Swaps in a minibinder against a C_GCAxxG_C_C family protein

The target is a C_GCAxxG_C_C family protein from Candidatus Glassbacteria.

Target sequence: MPSKAVQAESAFRGGLNCAQAILSTYGPDYGLDRGQALCLAMGLGGGFGRQGEVCGAVSGACLVLGLKLGGTGDPAEKKTKEETYRLVEAFNARFRAAHGSLLCRDLLGLELCKPADLEKARQQGLFASLCPGLVRDAARLLEELIEG

Starting binder: HKSPKELKEAEEKLALLEMHFLNNMANAEERFMDYMEEKMEAGGGNISEKSLEAGMNEFRFTQESIASAYVEDVAEVLEELAQ

The predicted pose of the binder on its target:
Amino acid sequence: MPSKAVQAESAFRGGLNCAQAILSTYGPDYGLDRGQALCLAMGLGGGFGRQGEVCGAVSGACLVLGLKLGGTGDPAEKKTKEETYRLVEAFNARFRAAHGSLLCRDLLGLELCKPADLEKARQQGLFASLCPGLVRDAARLLEELIEG
Amino acid sequence: HKSPKELKEAEEKLALLEMHFLNNMANAEERFMDYMEEKMEAGGGNISEKSLEAGMNEFRFTQESIASAYVEDVAEVLEELAQ
Repeated sequence: MPSKAVQAESAFRGGLNCAQAILSTYGPDYGLDRGQALCLAMGLGGGFGRQGEVCGAVSGACLVLGLKLGGTGDPAEKKTKEETYRLVEAFNARFRAAHGSLLCRDLLGLELCKPADLEKARQQGLFASLCPGLVRDAARLLEELIEG
Repeated sequence: HKSPKELKEAEEKLALLEMHFLNNMANAEERFMDYMEEKMEAGGGNISEKSLEAGMNEFRFTQESIASAYVEDVAEVLEELAQ
């Protein structure tokens, strides 16, 4: 079978946003229904609905870490909370070191909420040339942080 | 010298890669047609040259990306078989 990182990248090329690609590929391993993963991650694309905030590949990875490590989700479970935050910190540090920023607008150099910038991203093919690699890199980084 | 199990696994990988390729290409075409329809409606039955060019470029780049990824993934499977 193709690796999960390859599958996540393919899901993005197939039209899912970055967060959907990550969460729908890895979420089912931790009990999240694929359909629910797609819905939950829908608003995270383009850095929170094209606002240029945190890249969907990063926010999607954070959701997967929560599913894997978050225990019962009870805030009184401080050990699981602190371990989850530690891995998110490590993910963010490594992603930022590799790509320069966590923010969609910085990674693209465009603000997708502006119609002209969205059209420019299309004209330049950024969703075909840049974003698939970000998804694949985020997926591989996620796998490295989750020991298996 | 590859076992029957290894050959079957490679066939399954290639079949899945082909399925992803065909689905992604069909979805790319659908997204392009949806974009064109949306822009035509917003423009009262017309689409600006800029919007048309942007949509066509995105479609072309997406097709090229899907094809390039497919070729690379197939080559990897075939290389593993050759080892």

Every structure and outcome here comes from computational prediction, not from an assay.

Introduced into the starting binder, N24S with E53R is a large setback for predicted binding. Binder N24, on helix 1, hydrogen bonds to the side chain and backbone of target S10 and rests against G14, while binder E53, on helix 2, hydrogen bonds to target Q123. The mutant has no reliable pose. Serine may be too short, and arginine may be unwelcome near target R122, but either swap could be responsible.

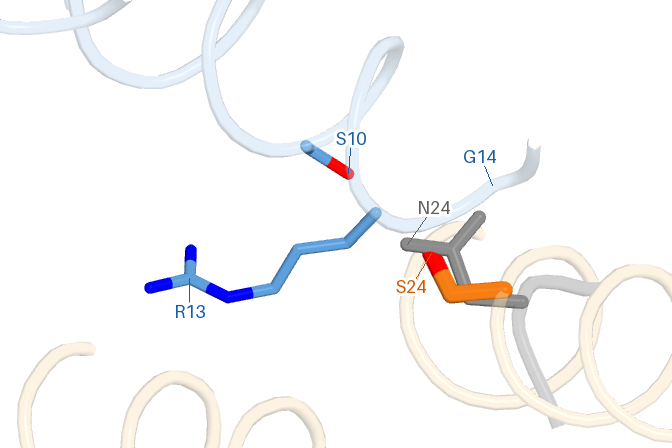
N24S laid onto the earlier pose near target S10, R13 and G14, with the old side chain gray, the new one orange and target residues blue. Each close-up shows one of several predicted models, with close polar atoms joined by dashes; only those that persist from model to model count as bonds in the text.

When H20L is modeled, the complex is stabilized, and this mutant becomes the baseline. Histidine and leucine both only graze target S10 from helix 1, so the local contacts explain little. Farther off, binder K39 no longer sits close to target R122, which may ease some repulsion between positive charges.

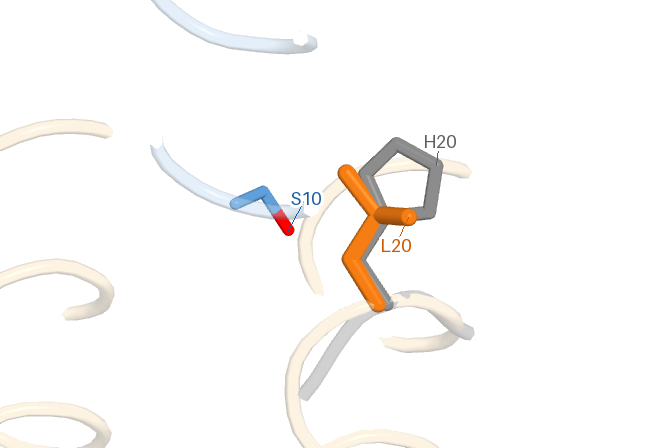
H20L beside target S10.

The next mutant, A54V with T62P, is predicted to bind far more loosely than the baseline. Binder A54 lies against target Q123 and hydrogen bonds to it through the backbone, while binder T62 just brushes target R13 and A128. Afterward the binder cannot be placed with confidence. Proline lacks the amide hydrogen a helix needs, and branched valine is also a poor helix former, so both could unsettle helix 2.

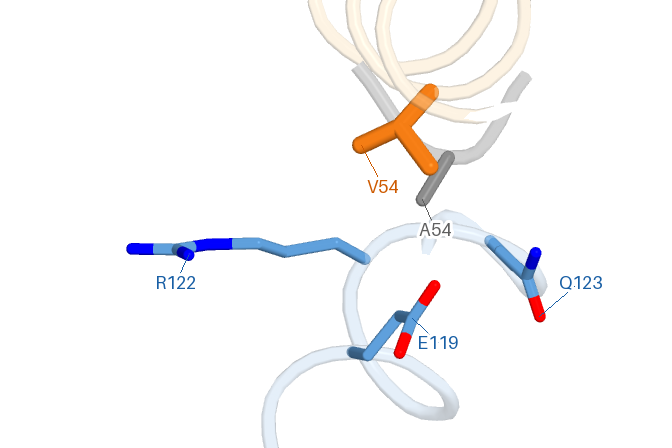
A54V with target E119, R122 and Q123.

When K13F is introduced into the baseline, predicted binding is greatly weakened. The lysine, on helix 1, leans on target M1, and with phenylalanine no dependable pose emerges. That modest contact at the end of the target chain does not explain so large a drop.

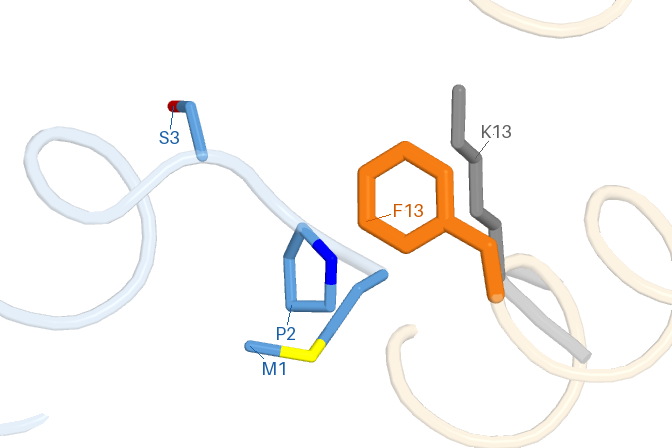
K13F near target M1, P2 and S3.

With E72R, computed affinity improves over the baseline, and the swap is kept. The glutamate on helix 2 has no stable partner, whereas arginine forms a salt bridge with target E9. It also comes close to target R13 and R136, but the new pairing apparently outweighs the repulsion.

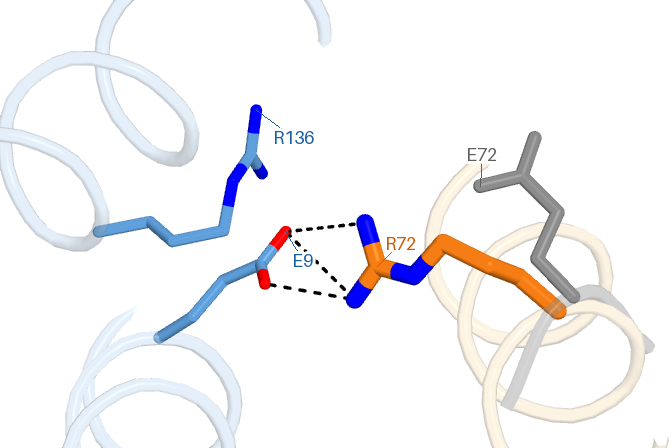
E72R with target E9 and R136.

In silico, the affinity of the E58T and D73E mutant falls far below the baseline. Binder E58 lies along target R122 and forms a salt bridge with it, while binder D73, farther along helix 2, only skims target V6. The mutant finds no convincing pose. Short, neutral threonine cannot keep the bridge, which makes it the likelier culprit, though the swaps are not separated.

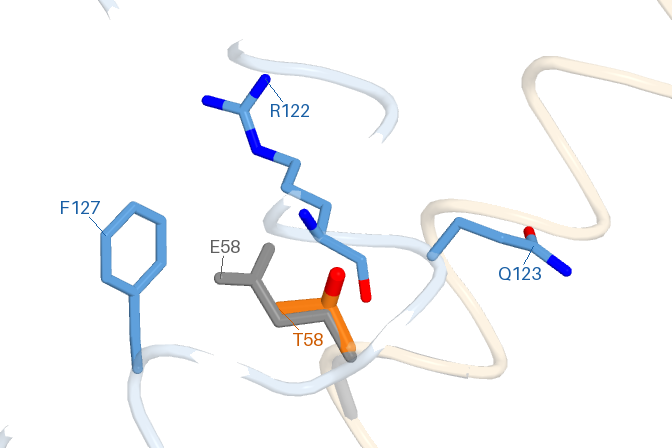
E58T laid onto the earlier pose, with target R122, Q123 and F127.

Put into this binder, F59Y is neutral for predicted binding and is not kept. Neither ring makes lasting contact with the target from this spot on helix 2, so the added hydroxyl presumably has nothing to engage.

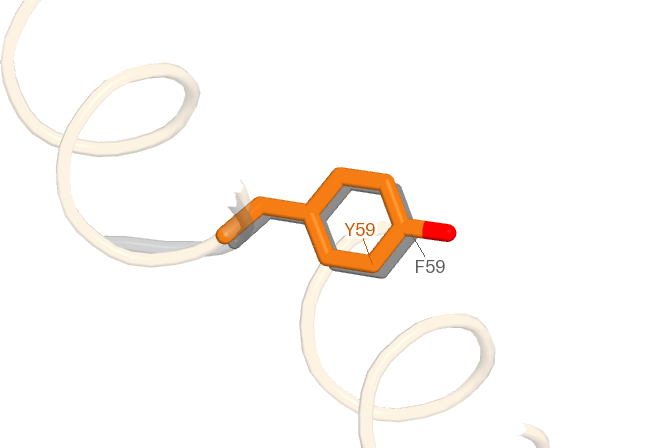
F59Y, with no target residue close enough to draw.

When R31K is modeled, the complex is strongly destabilized. Binder R31 reaches from helix 1 to hydrogen bond with the backbone of target R13 and G14, and it covers G15, where a target helix gives way to a loop. Lysine keeps the charge, yet the pose becomes uncertain. The site therefore seems to need arginine's flat guanidinium group, whose spread of donors suits neighboring backbone carbonyls.

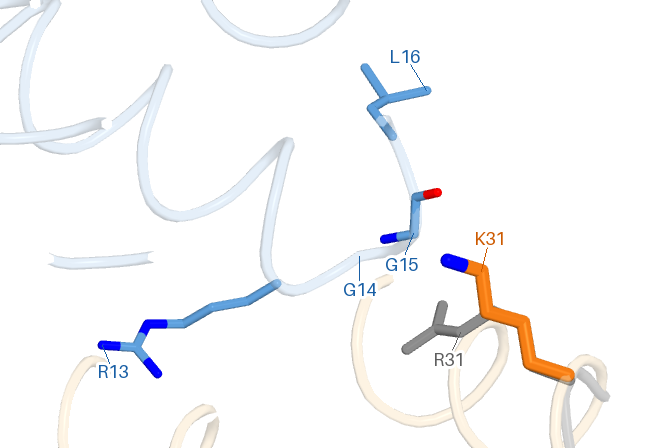
R31K laid onto the earlier pose, with target R13, G14, G15 and L16.

Pairing L20F with A54Q gives a binder expected to be much looser than the baseline. Binder L20 lightly touches target S10, as binder A54 does target E119, R122 and Q123, and neither larger replacement holds a contact. Binder K13 also leaves target M1 and P2, and binder L17 leaves P2. Added bulk may shift how the helices sit, though which swap does so is unclear.

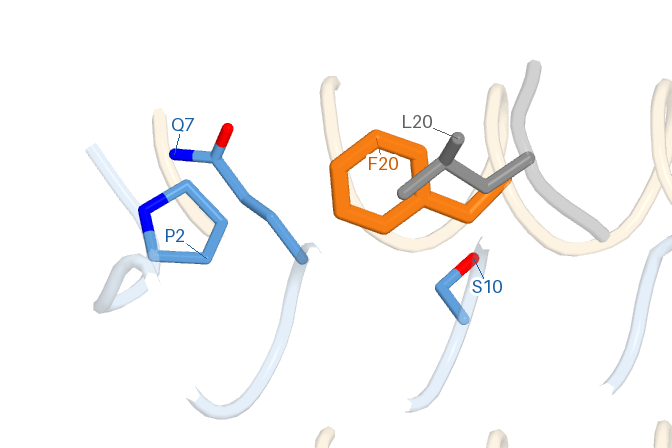
L20F near target P2, Q7 and S10.

When Y35E and A69Y enter the baseline, modeled binding is sharply weakened. Binder Y35, on helix 1, hydrogen bonds to target E119 and lies against R122, while binder A69, on helix 2, sits against target R13. No trustworthy pose remains. Glutamate would remove the ring and face E119 with a like charge, and tyrosine may not fit where alanine does; either could account for the loss.

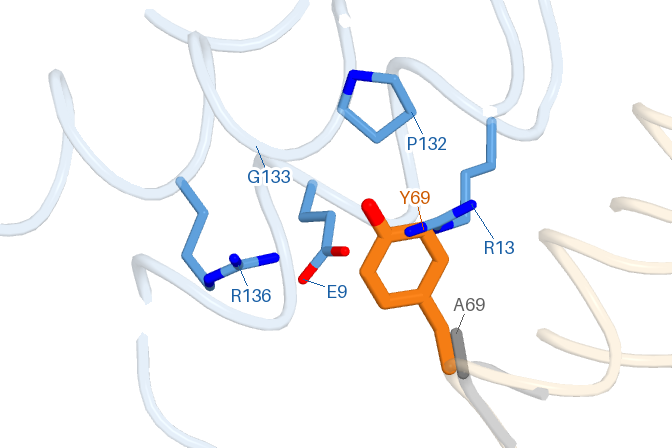
A69Y laid onto the earlier pose, with target E9, R13, P132, G133 and R136.

For K13F with K50E, predicted affinity rises above the baseline, and both swaps carry forward. Binder position 13 trades target M1 and P2 for V6, a natural hydrophobic partner for phenylalanine. Binder L16 and L17 let go of target P2, while binder L16 and L20 settle on target Q7 and S10, respectively. Binder position 50 has no steady contact before or after. Since K13F fares badly in the earlier setting, its value seems to depend on K50E, on the intervening E72R, or on both.

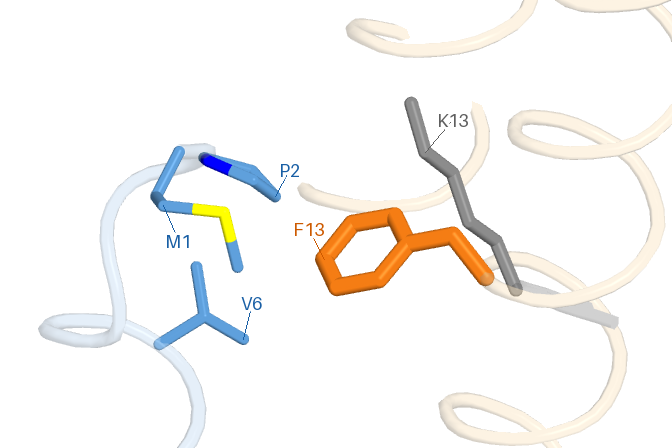
K13F with target M1, P2 and V6.

The computed affinity of the L20Y and E30G mutant is on par with the baseline, which stays as it is. Tyrosine keeps target S10 and adds Q7, but binder L16 loses Q7, so this may be an even trade. Binder position 30 has no regular partner either way. An aromatic ring at binder position 20 is evidently tolerable in this setting.

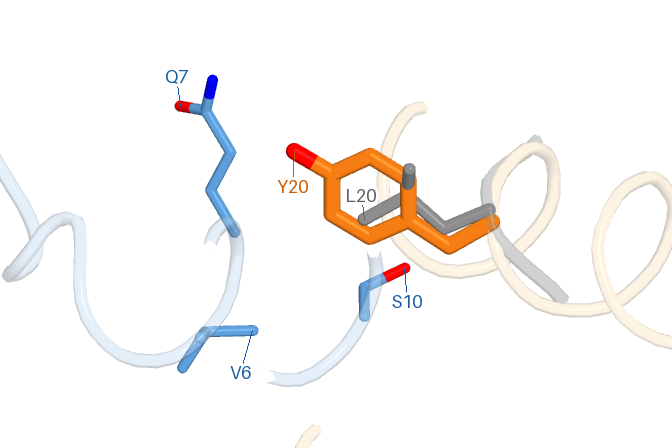
L20Y with target V6, Q7 and S10.

Introduced into the binder's helix 1, E9K makes no real difference to predicted binding and is left behind. Neither side chain holds on to the target, which probably explains why even a charge reversal goes unnoticed.

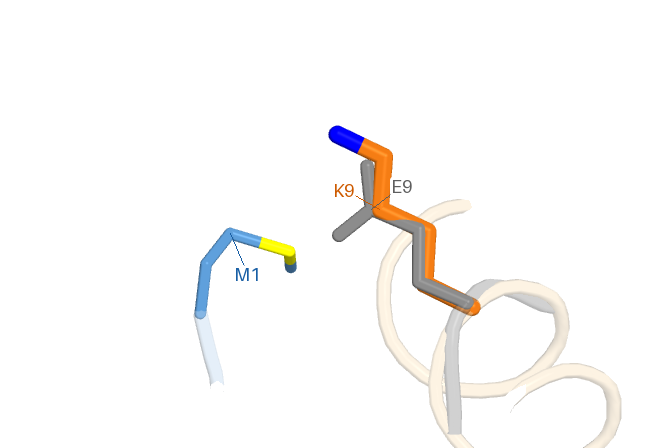
Binder swap E9K near target M1.

Modeling I66A with A69S leaves the complex badly destabilized. Both positions face target R13 from helix 2, the isoleucine glancingly and the alanine more closely, and the mutant has no well-defined pose. Together the swaps may strip nonpolar cover from the long arginine side chain, but their shares are unknown.

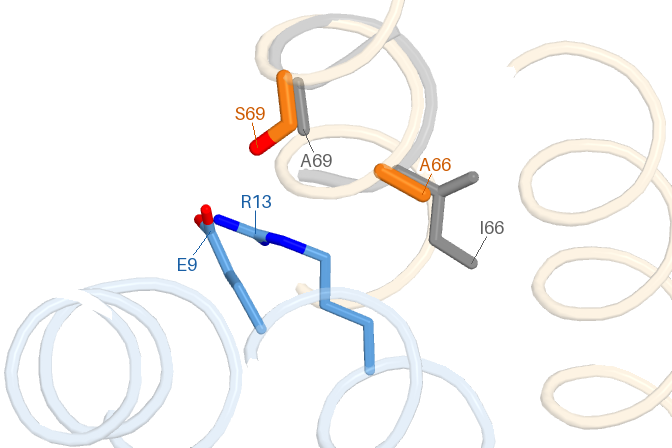
A69S and I66A laid onto the earlier pose, with target E9 and R13.

Next comes A54M with D73Y, predicted to be a far looser binder than the baseline. Methionine gives up alanine's hold on target Q123 and lies against E119 instead. Tyrosine keeps the aspartate's contact with target V6 and adds packing and a hydrogen bond to target E9. Meanwhile, binder Y35 loses target E119 and R122, and binder K39 loses its salt bridge to E119. Methionine plausibly crowds these partners out, although the tyrosine cannot be cleared of blame.

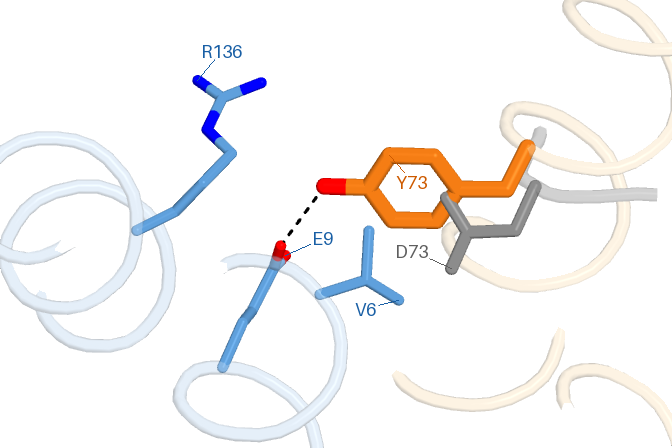
D73Y with target V6, E9 and R136.

When N27S and S65N are introduced, predicted binding is improved, and both join the baseline. On helix 1, serine preserves the asparagine's hydrogen bond to the backbone of target G14. On helix 2, N65 stays against target A128 but gives up the hydrogen bonds to R13 and the A128 backbone, while binder I66 now nestles against target R13. That packing may compensate, but the contacts neither fully explain the gain nor assign it to one swap.

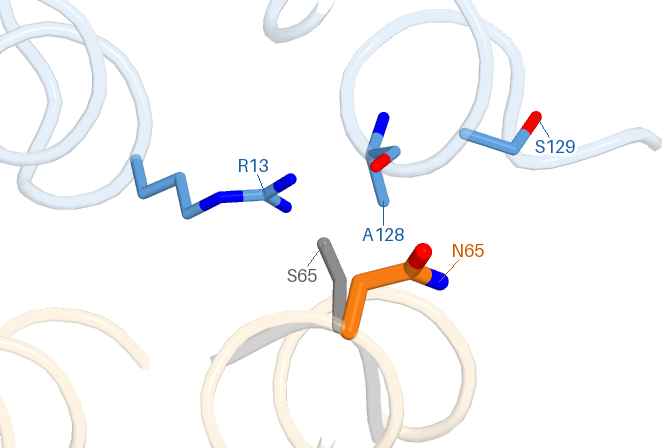
S65N with target R13, A128 and S129.

With E53L and R72P, expected affinity is greatly diminished. Leucine cannot reproduce the hydrogen bond from binder E53 to target Q123, and proline cannot replace the salt bridge from binder R72 to target E9. Proline may also distort helix 2. The mutant cannot be placed reliably, and both swaps may contribute.

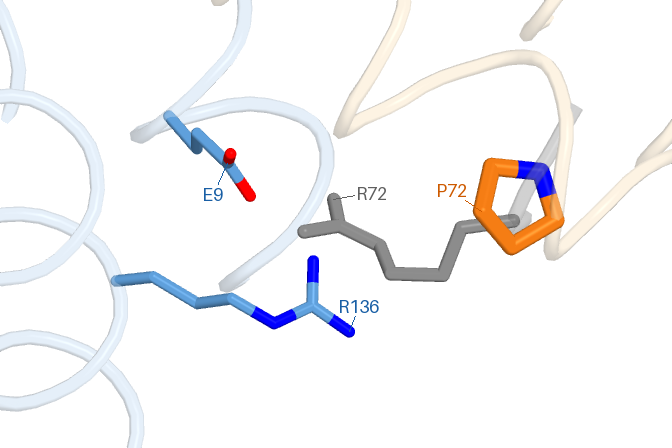
R72P laid onto the earlier pose, with target E9 and R136.

The best design carries K13F, H20L, N27S, K50E, S65N and E72R. Its interface is confidently modeled, and it is predicted to bind far better than the start.

Final sequence: HKSPKELKEAEEFLALLEMLFLNNMASAEERFMDYMEEKMEAGGGNISEESLEAGMNEFRFTQENIASAYVRDVAEVLEELAQ

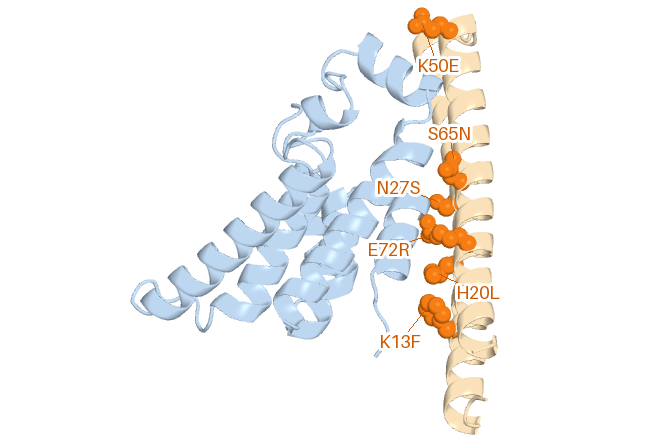
The whole final complex, with the target pale blue, the binder pale orange and side chains that differ from the start as orange spheres.

Along binder helix 1, the predictions favor nonpolar side chains followed by polar ones. F13, L16 and L20 cover target V6, Q7 and S10, although the phenylalanine depends on its background. Binder N24, S27 and R31 then hydrogen bond to the target backbone from S10 to G14, and lysine is no substitute for that arginine. Binder Y35 and K39 offer a hydroxyl and a positive charge to target E119.

Along helix 2, they favor polar E53 and N57 with a small A54 at target Q123, acidic E58 at target R122, and aromatic F61 over target Q124 and G125. Binder N65 meets target A128, and nonpolar I66 and A69 lie against target R13. Complementary charges finish the surface, with binder R72 pairing with target E9, and binder D73 and E76 with target R136.

The predictions argue against prolines in helix 2, larger residues at binder positions 54 and 69, and removing the polar partners at binder positions 24, 35, 53 and 58, though all of these warnings rest on paired swaps. The swaps at binder positions 9 and 59, which lack steady target contacts, bring no predicted gain.